The target was the energy transducer TonB from Cytophagales, possibly a single domain of it, and the binder was an antibody Fv.

Target sequence: MHVEVMPEFAGGINALRQYMQRNLRYPKQALTNAVSGKVFVSFTVQADGSISDVQVMKGLGYGTDEEATRVVSSMPAWTPGRQNSRPVAVRYTLPITFQYQ

Starting Fv: VH: EVQLVESGGGLVQPGGSLRLSCAASGFTLSGSLVHWVRQAPGKGLEWVASIFVVMDVTSYADSVKGRFTISADTSKNTAYLQMNSLRAEDTAVYYCARFGFYIEKDNDPIDLGMAYWGQGTLVTVSS VL: DIQMTQSPSSLSASVGDRVTITCRASQSIGNNLAWYQQKPGKAPKLLIYSASRLQSGVPSRFSGSRSGTDFTLTISSLQPEDFATYYCQQSDPEGIATFGQGTKVEIK

The predicted pose of the binder on its target:
Amino acid sequence: MHVEVMPEFAGGINALRQYMQRNLRYPKQALTNAVSGKVFVSFTVQADGSISDVQVMKGLGYGTDEEATRVVSSMPAWTPGRQNSRPVAVRYTLPITFQYQ
Amino acid sequence: EVQLVESGGGLVQPGGSLRLSCAASGFTLSGSLVHWVRQAPGKGLEWVASIFVVMDVTSYADSVKGRFTISADTSKNTAYLQMNSLRAEDTAVYYCARFGFYIEKDNDPIDLGMAYWGQGTLVTVSS
Amino acid sequence: DIQMTQSPSSLSASVGDRVTITCRASQSIGNNLAWYQQKPGKAPKLLIYSASRLQSGVPSRFSGSRSGTDFTLTISSLQPEDFATYYCQQSDPEGIATFGQGTKVEIK
């Protein structure tokens, strides 16, 4: 069964990017070791918009996996996905970038 | 209904450039993982590039790295493949495809296949 | 790099035959494997995802299975519309994908 309307962070893609900018912390261990890359986090956006079952699918270690989990788990409720105009639970994958300057 | 429509293919000389478009309808591109997959005449399927549109995170096959750029414009609900420094071996039908999402409360599968495909656009690189 | 070795590259079969196609991954990929059908001049069509789950609208004569890094697509009783080329495909969480080389199923 395929979703017609994907779930969205409240305020859309730009709000999600701003949320990440404001809330993502670079772990001290990752900074010390100059670790950069992307952590791929999977989670369920429930029919009520709540976030559940957060899993790191591919990580970097050095505290980045834990930080990515924290940031995703801390998100406010999303606008849920819809099928036939009804809210449905949807599995979502979100890449989270750690870029050492 | 979900549709993907590729455009922008054509004949180009080696070293030339083309930009392919993948117009999406019936779903929002911003939540999608979009792929470009190509098929040379008489050959199999070859993955080219992908984009997690929401965070603009891209990946490329080694054969195209540095030459091809995948992108998306969410205001137009369209993904793109910019192809530079084209070679004869890039001759193929180019498909865009969307990763499928499933609505399950229990035992949700994590890896979903490419459930939606466009009909393809032909790129010919020839002198 | 993950490589998918698909076999056979072609086979001949009659309507009603049981057909088996295999893919071997060069390393563990869990259940992250899909099967596609492609007819000439058409885009591929998803048949099986997550190794064994049947895509909506696909006939129940199609099934998928996994044993370790070996994956099998089975058509229990081949129908005239099943003469096509079949591909396996793995994807990783980064969105990188790899296709097998394909198996052409032809009329005997």

Binder residues are marked HC (heavy chain) or LC (light chain), and unmarked residues belong to TonB. Numbering is sequential along each chain.

The site spanned a largely hydrophobic strand surface (F40, M57, V90, L94, P95) with K38 and K58 alongside, a helix bearing I13 and R17, and the N-terminal loop. Initially, CDR-H2 lay against the strands and helix, CDR-H3 reached the N-terminus, and CDR-L3 sat by K58. All structures and outcomes here were computed, and none was tested experimentally.

## Mutant 1

HC V57W/I103V enlarged a CDR-H2 valine resting on K38, F40 and P95, and shortened a CDR-H3 isoleucine touching M1, V3, Q83 and V88. The calculation strongly disfavored the pair. The Fv could not be placed reliably. Tryptophan may have been too bulky, although its effect was not isolated.

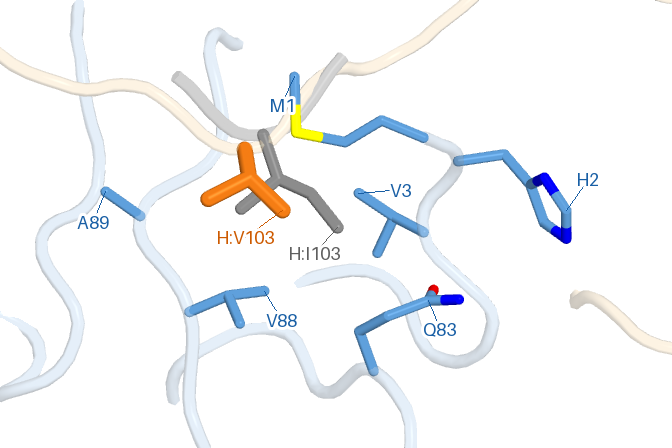
HC I103V near M1, V3, Q83 and V88, with the old side chain gray, the new one orange and target residues blue. In every panel, a dashed line is a polar contact in that particular model; only those that persist from model to model count as bonds in the text.

## Mutant 2

HC I110P and LC Q55E replaced a CDR-H3 residue without steady target contact and a CDR-L2 glutamine grazing H2. Predicted affinity increased, and this became the parent. The proline packed on M57, the glutamate packed against and hydrogen-bonded to H2, and HC F101 gained a backbone hydrogen bond with V3. Proline may have stiffened the loop, while a carboxylate suits a histidine partner.

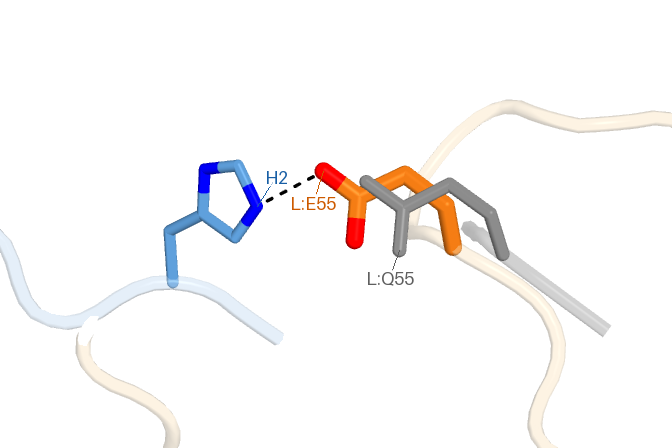
LC Q55E beside target H2.

## Mutant 3

HC M55I/N107R came with LC P93W. The methionine had packed on L94 and P95, the asparagine had brushed D53, and the CDR-L3 proline had rested on M57 and K58. This mutant was far inferior by the score. No dependable binding mode emerged; branching at HC 55 or bulk at LC 93 might have spoiled the fit.

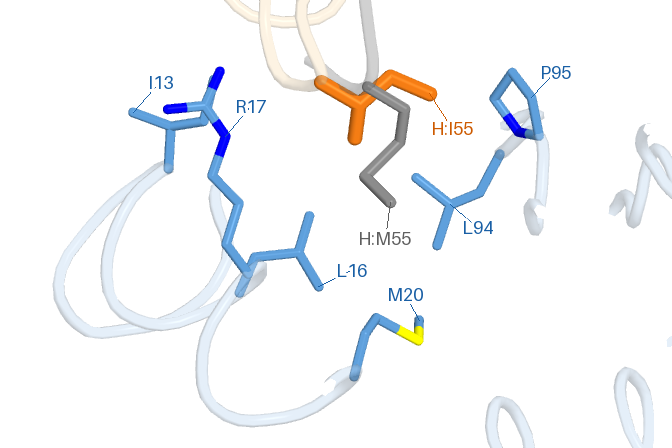
HC M55I among target I13, R17, M20, L94 and P95.

## Mutant 4

HC V54A trimmed a residue that packed on I13 and bonded through its backbone to R17. LC E94Y replaced a glutamate that lay on F40 and formed a salt bridge with K58. Predicted affinity decreased sharply. Alanine kept its contacts, and tyrosine packed on F40 and K58, but the salt bridge vanished and CDR-H2 lost some strand packing. Losing the charge pair plausibly contributed.

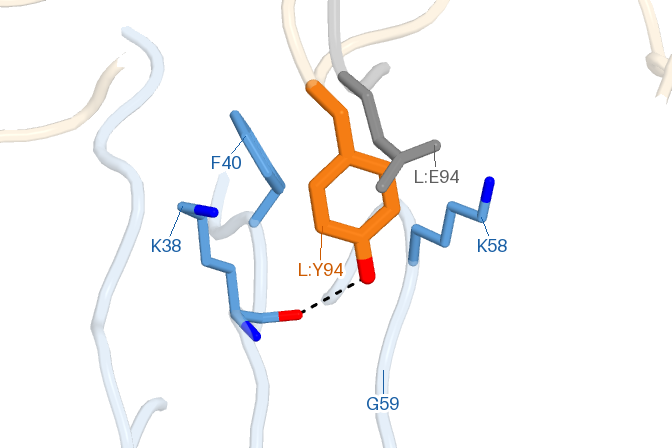
LC E94Y with target K38, F40 and K58.

## Mutant 5

HC V54N/M55L/Y102N altered the valine on I13, the methionine on L94 and P95, and a CDR-H3 tyrosine on M1 and H2. Together they were predicted to destabilize the complex greatly. Leucine preserved its packing, whereas HC N54 and HC N102 made only hydrogen bonds, to Y92 and H2 respectively. New contacts from HC T28 apparently could not replace the lost packing.

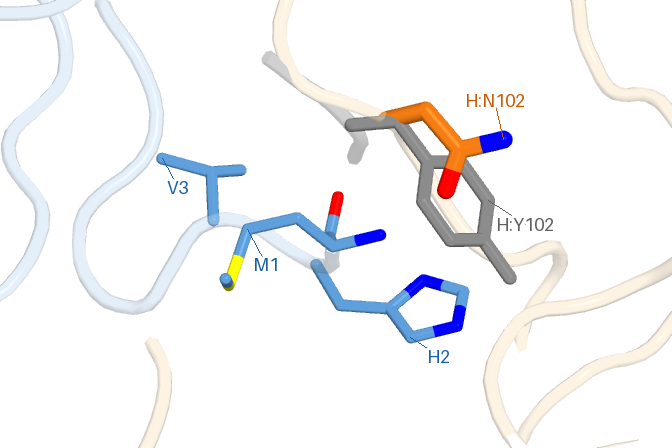
HC Y102N beside target M1, H2 and V3.

## Mutant 6

HC V54I/Y102R and LC P93T changed residues lying on I13, on M1 and H2, and on M57 and K58, respectively. Predicted affinity was much lower than the parent's. Isoleucine additionally reached L16, Y92 and L94, but arginine lost M1 and the hydrogen bond to H2, and threonine lost K58. Those losses may have outweighed the added hydrophobic contact.

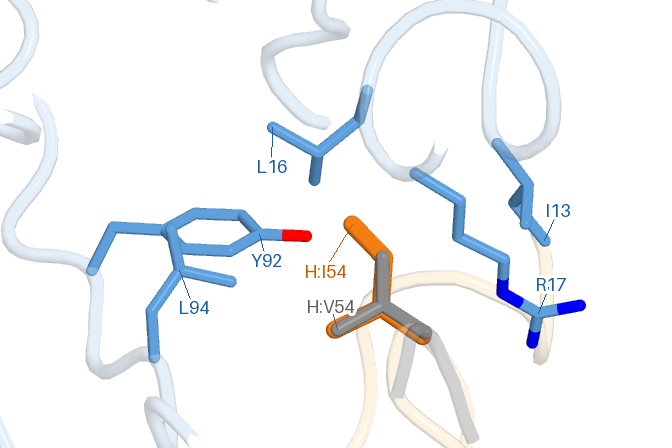
HC V54I among target I13, L16, R17, Y92 and L94.

## Mutant 7

HC M55L/V57D changed the CDR-H2 pair covering K38, F40, L94 and P95. The mutant was heavily disfavored by the calculation, and its placement was uncertain. Since leucine had kept its contacts in mutant 5, suspicion fell on aspartate, whose charge would be costly to bury against F40 and P95.

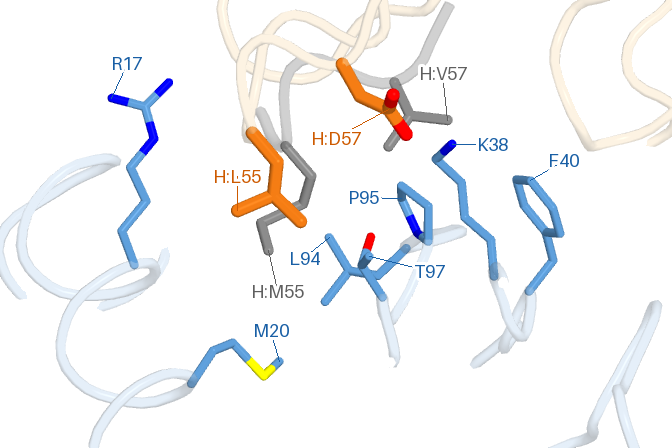
HC M55L/V57D near target K38, F40, L94 and P95.

## Mutant 8

HC I103Y/E104D accompanied LC P93S. The isoleucine had packed on M1, Q83 and V88 and the glutamate on T44 and V90, their backbones pairing with M1 and A89. The proline had covered M57 and K58. By the score, the result was far inferior. Without a trustworthy pose, contacts could not explain why.

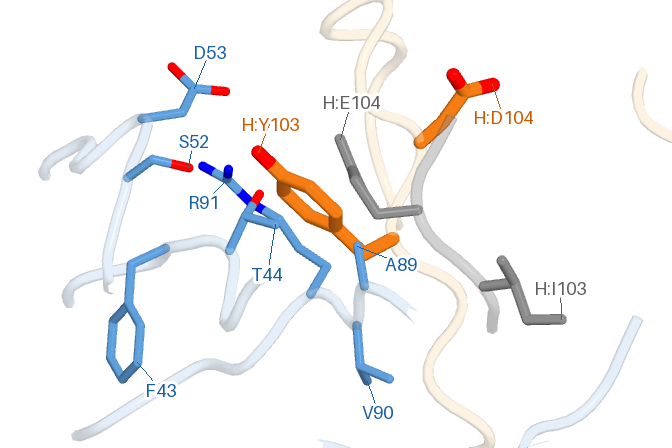
HC I103Y/E104D laid onto the parent's pose, near target T44, D53, A89, V90 and R91.

## Mutant 9

HC F52W/A115D and the reversion LC E55Q changed a CDR-H2 ring on F40, T93 and P95, plus two residues contacting H2. Predicted affinity decreased. Tryptophan kept the ring's partners, but aspartate only grazed M1, glutamine lost hold of H2, and HC F101 lost its backbone bond with V3. A looser grip on the N-terminus was a likely cause.

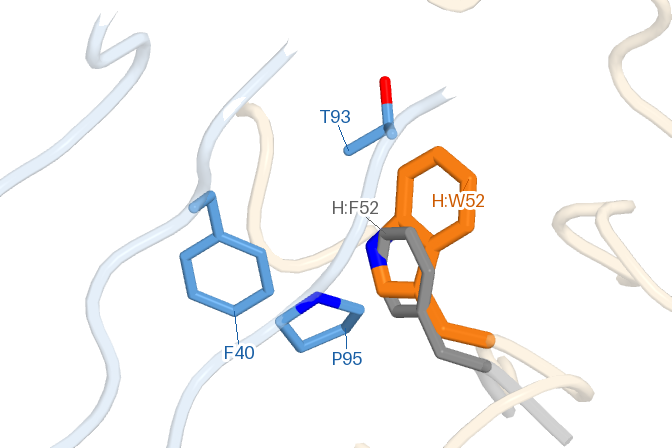
HC F52W against target F40, T93 and P95.

## Mutant 10

HC D56E/Y116D lengthened an aspartate just reaching R17 and replaced a tyrosine that packed on and hydrogen-bonded to H2. The calculation disfavored this mutant. Glutamate formed a salt bridge with R17, but HC D116 had no steady partner and HC Y102 also let go of H2. Enclosing that histidine seemed to matter more than the new charge pair.

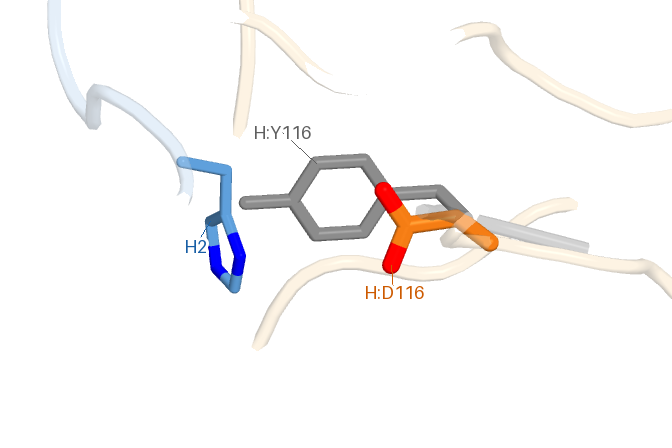
HC Y116D beside target H2.

## Mutant 11

HC I103Y and LC E94I replaced the isoleucine on M1, Q83 and V88 and the glutamate paired with K58. They were predicted to destabilize the complex severely. Tyrosine gave up those contacts and merely brushed A89, suggesting it was too large. LC I94 packed on F40 and K58 but, like tyrosine in mutant 4, could form no salt bridge.

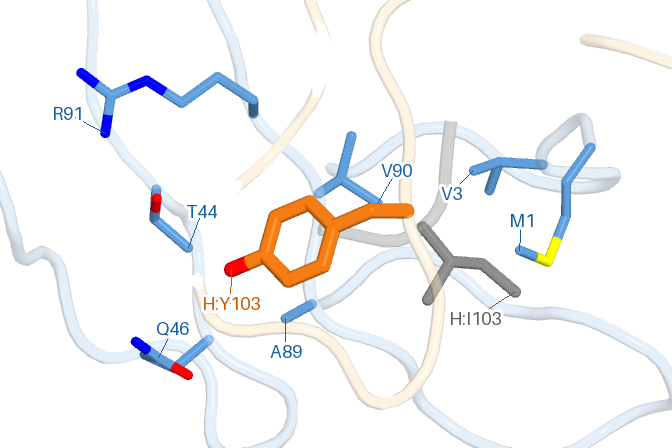
HC I103Y with target M1, V3, T44, A89 and V90.

## Mutant 12

HC F27R/Y102I exchanged a CDR-H1 phenylalanine skimming M6 and the tyrosine on M1 and H2. Predicted affinity was lower. Arginine found no lasting contact, while isoleucine retained H2 packing without the hydrogen bond or M1. Tyrosine's combination of ring and hydroxyl probably served this position better.

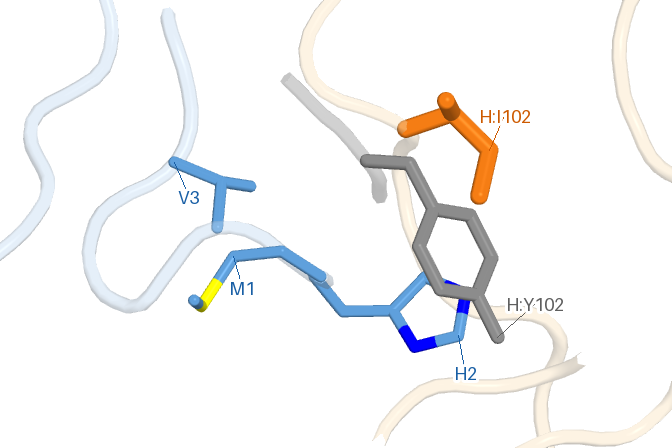
HC Y102I near target M1, H2 and V3.

## Mutant 13

HC S30F/S32V and LC P93M replaced a CDR-H1 serine on I13, another grazing M6, and the proline on M57 and K58. The combination proved far inferior by the score. Phenylalanine packed widely, including on F9, I13, L16 and W78, and valine had no steady contact. Methionine traded K58 for F40, and HC V53 lost its backbone bond to R17. The added bulk may have displaced the loops.

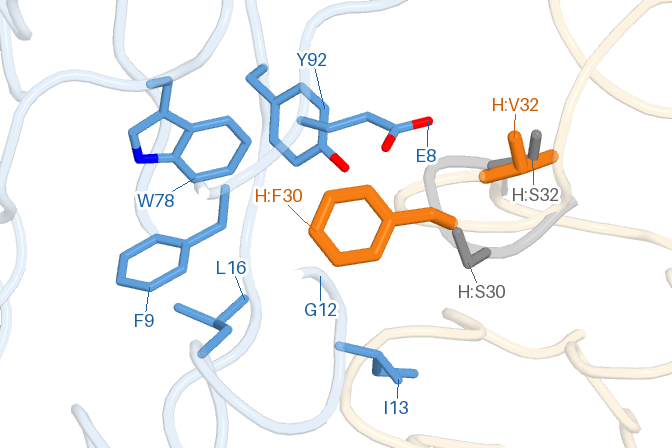
HC S30F/S32V with target F9, I13, L16, W78 and Y92.

## Mutant 14

HC F27L/Y102D and LC P93Y revisited the phenylalanine near M6, the tyrosine on M1 and H2, and the proline on M57 and K58. A large decrease in predicted affinity followed. Leucine and aspartate made only glancing contacts, and LC Y93 kept M57 but lost K58. Poorer packing at both the N-terminus and K58 offered a plausible explanation.

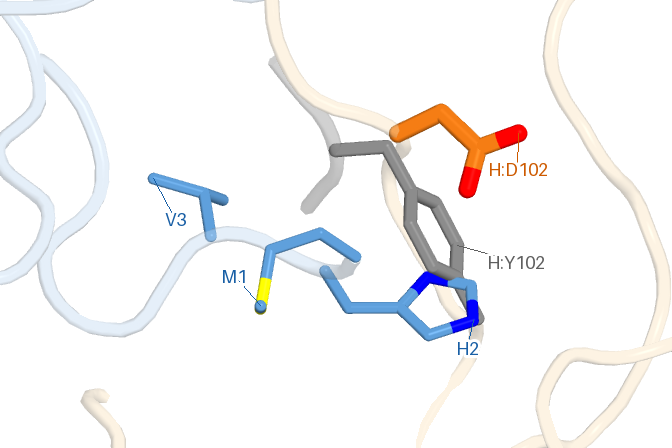
HC Y102D next to target M1, H2 and V3.

## Mutant 15

HC G26S/S32T/V53T changed two residues lightly touching E4 and M6, and a valine whose backbone bonded to R17. Predicted affinity was essentially unchanged, and the parent was retained. HC T32 still grazed M6, and the other two had no steady contact. Backbone bonds to R17 and packing on I13 were lost, perhaps offset by new contacts including a salt bridge from HC D56 to R17.

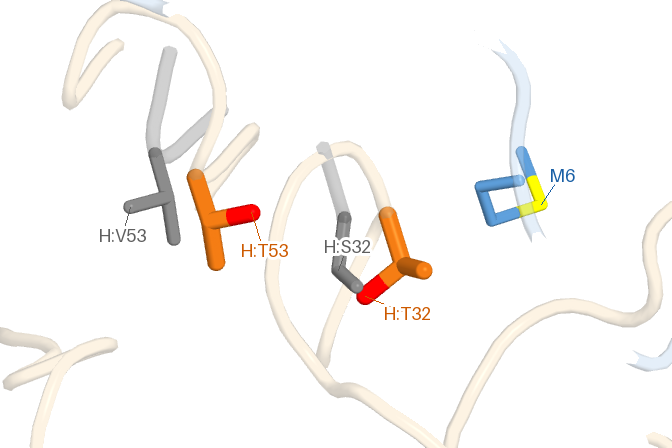
HC S32T/V53T with target M6.

## Mutant 16

HC S30D/E104Y replaced the serine on I13 and the CDR-H3 glutamate on T44 and V90. The calculation favored the pair, which became the parent. Aspartate scarcely touched I13. Tyrosine kept the backbone bond with A89, packed on T44, A89, V90 and R91, and hydrogen-bonded to D53. A ring plausibly suited this surface better than a carboxylate near acidic D53, although neither mutation was tested alone.

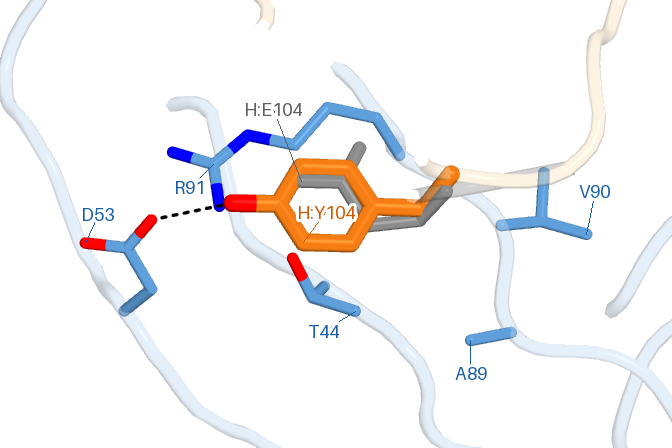
HC E104Y among target T44, D53, A89, V90 and R91.

## Mutant 17

HC G26R/F52M changed the glycine near E4 and the ring on F40, T93 and P95. Predicted affinity was far lower than the new parent's. Arginine only skimmed E4 and methionine kept the ring's partners, yet CDR-H2 lost backbone bonds to R17 and LC E55 its bond to H2. A rigid ring may have positioned the Fv better than a flexible chain.

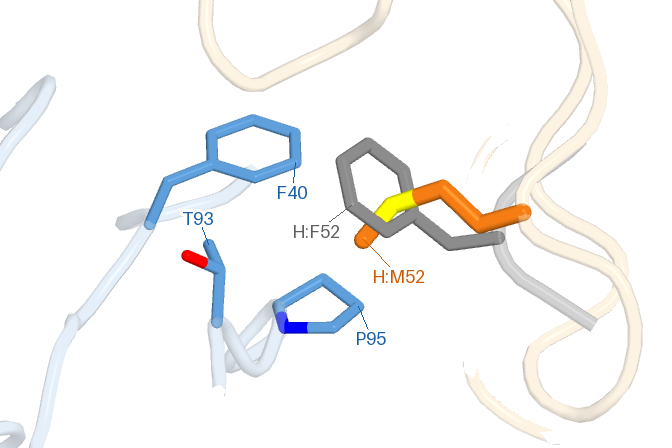
HC F52M against target F40, T93 and P95.

## Mutant 18

HC F101Q/I103V and LC D92E replaced a CDR-H3 phenylalanine on V3, M6, V90 and Y92, the isoleucine on M1, Q83 and V88, and an aspartate brushing K58. They were predicted to stabilize the complex and were kept. Glutamine lost Y92 but retained the other contacts and hydrogen-bonded to the R91 backbone. Valine gave up M1 packing while keeping its backbone bond. LC E92 had no steady partner, and HC Y104 lost its bond to D53. The glutamine's new bond may have helped, but its share was not isolated.

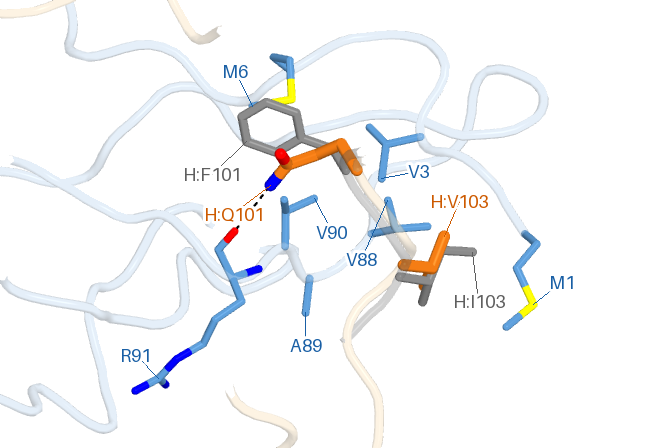
HC F101Q/I103V with target M1, V3, M6, V88, V90 and R91.

## The resulting design

Mutant 18 was the best overall, combining HC S30D/F101Q/I103V/E104Y/I110P with LC Q55E/D92E. It was far superior to the start by the score, with a confidently predicted interface.

Final Fv: VH: EVQLVESGGGLVQPGGSLRLSCAASGFTLDGSLVHWVRQAPGKGLEWVASIFVVMDVTSYADSVKGRFTISADTSKNTAYLQMNSLRAEDTAVYYCARFGQYVYKDNDPPDLGMAYWGQGTLVTVSS VL: DIQMTQSPSSLSASVGDRVTITCRASQSIGNNLAWYQQKPGKAPKLLIYSASRLESGVPSRFSGSRSGTDFTLTISSLQPEDFATYYCQQSEPEGIATFGQGTKVEIK

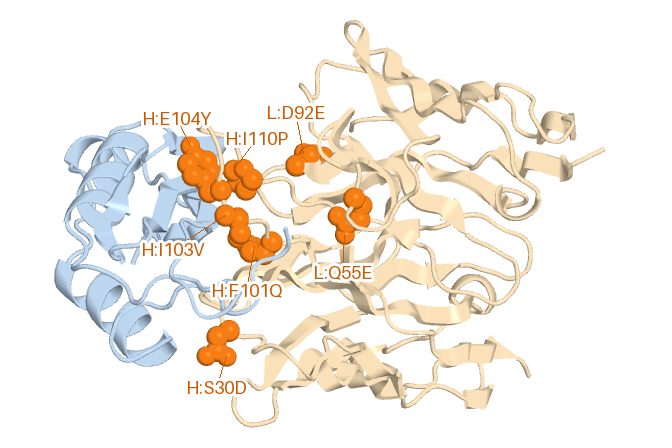
The final complex, with TonB pale blue, the Fv pale orange and side chains differing from the start as orange spheres.

Because mutations always came in groups, the preferences at each position remain inferences. On the strand surface around F40 and P95, the predictions favored an aromatic ring at HC 52, methionine at HC 55 and a small hydrophobic residue at HC 57. At the helix, they favored HC V54 against I13, with the CDR-H2 backbone bonded to R17. Beside K58, they favored proline at LC 93 and glutamate at LC 94.

The favored CDR-H3 paired its backbone with M1, V3 and A89, carrying glutamine at HC 101, a compact aliphatic residue at HC 103, tyrosine at HC 104 and proline at HC 110. Target H2 was best surrounded by HC Y102, HC Y116 and LC E55.

The predictions argued against removing the tyrosines around H2 or the K58 salt bridge, replacing LC P93, putting bulk at HC 57 or HC 103, and placing charge at HC 57. Extra packing against the helix did not rescue mutants that gave up these contacts.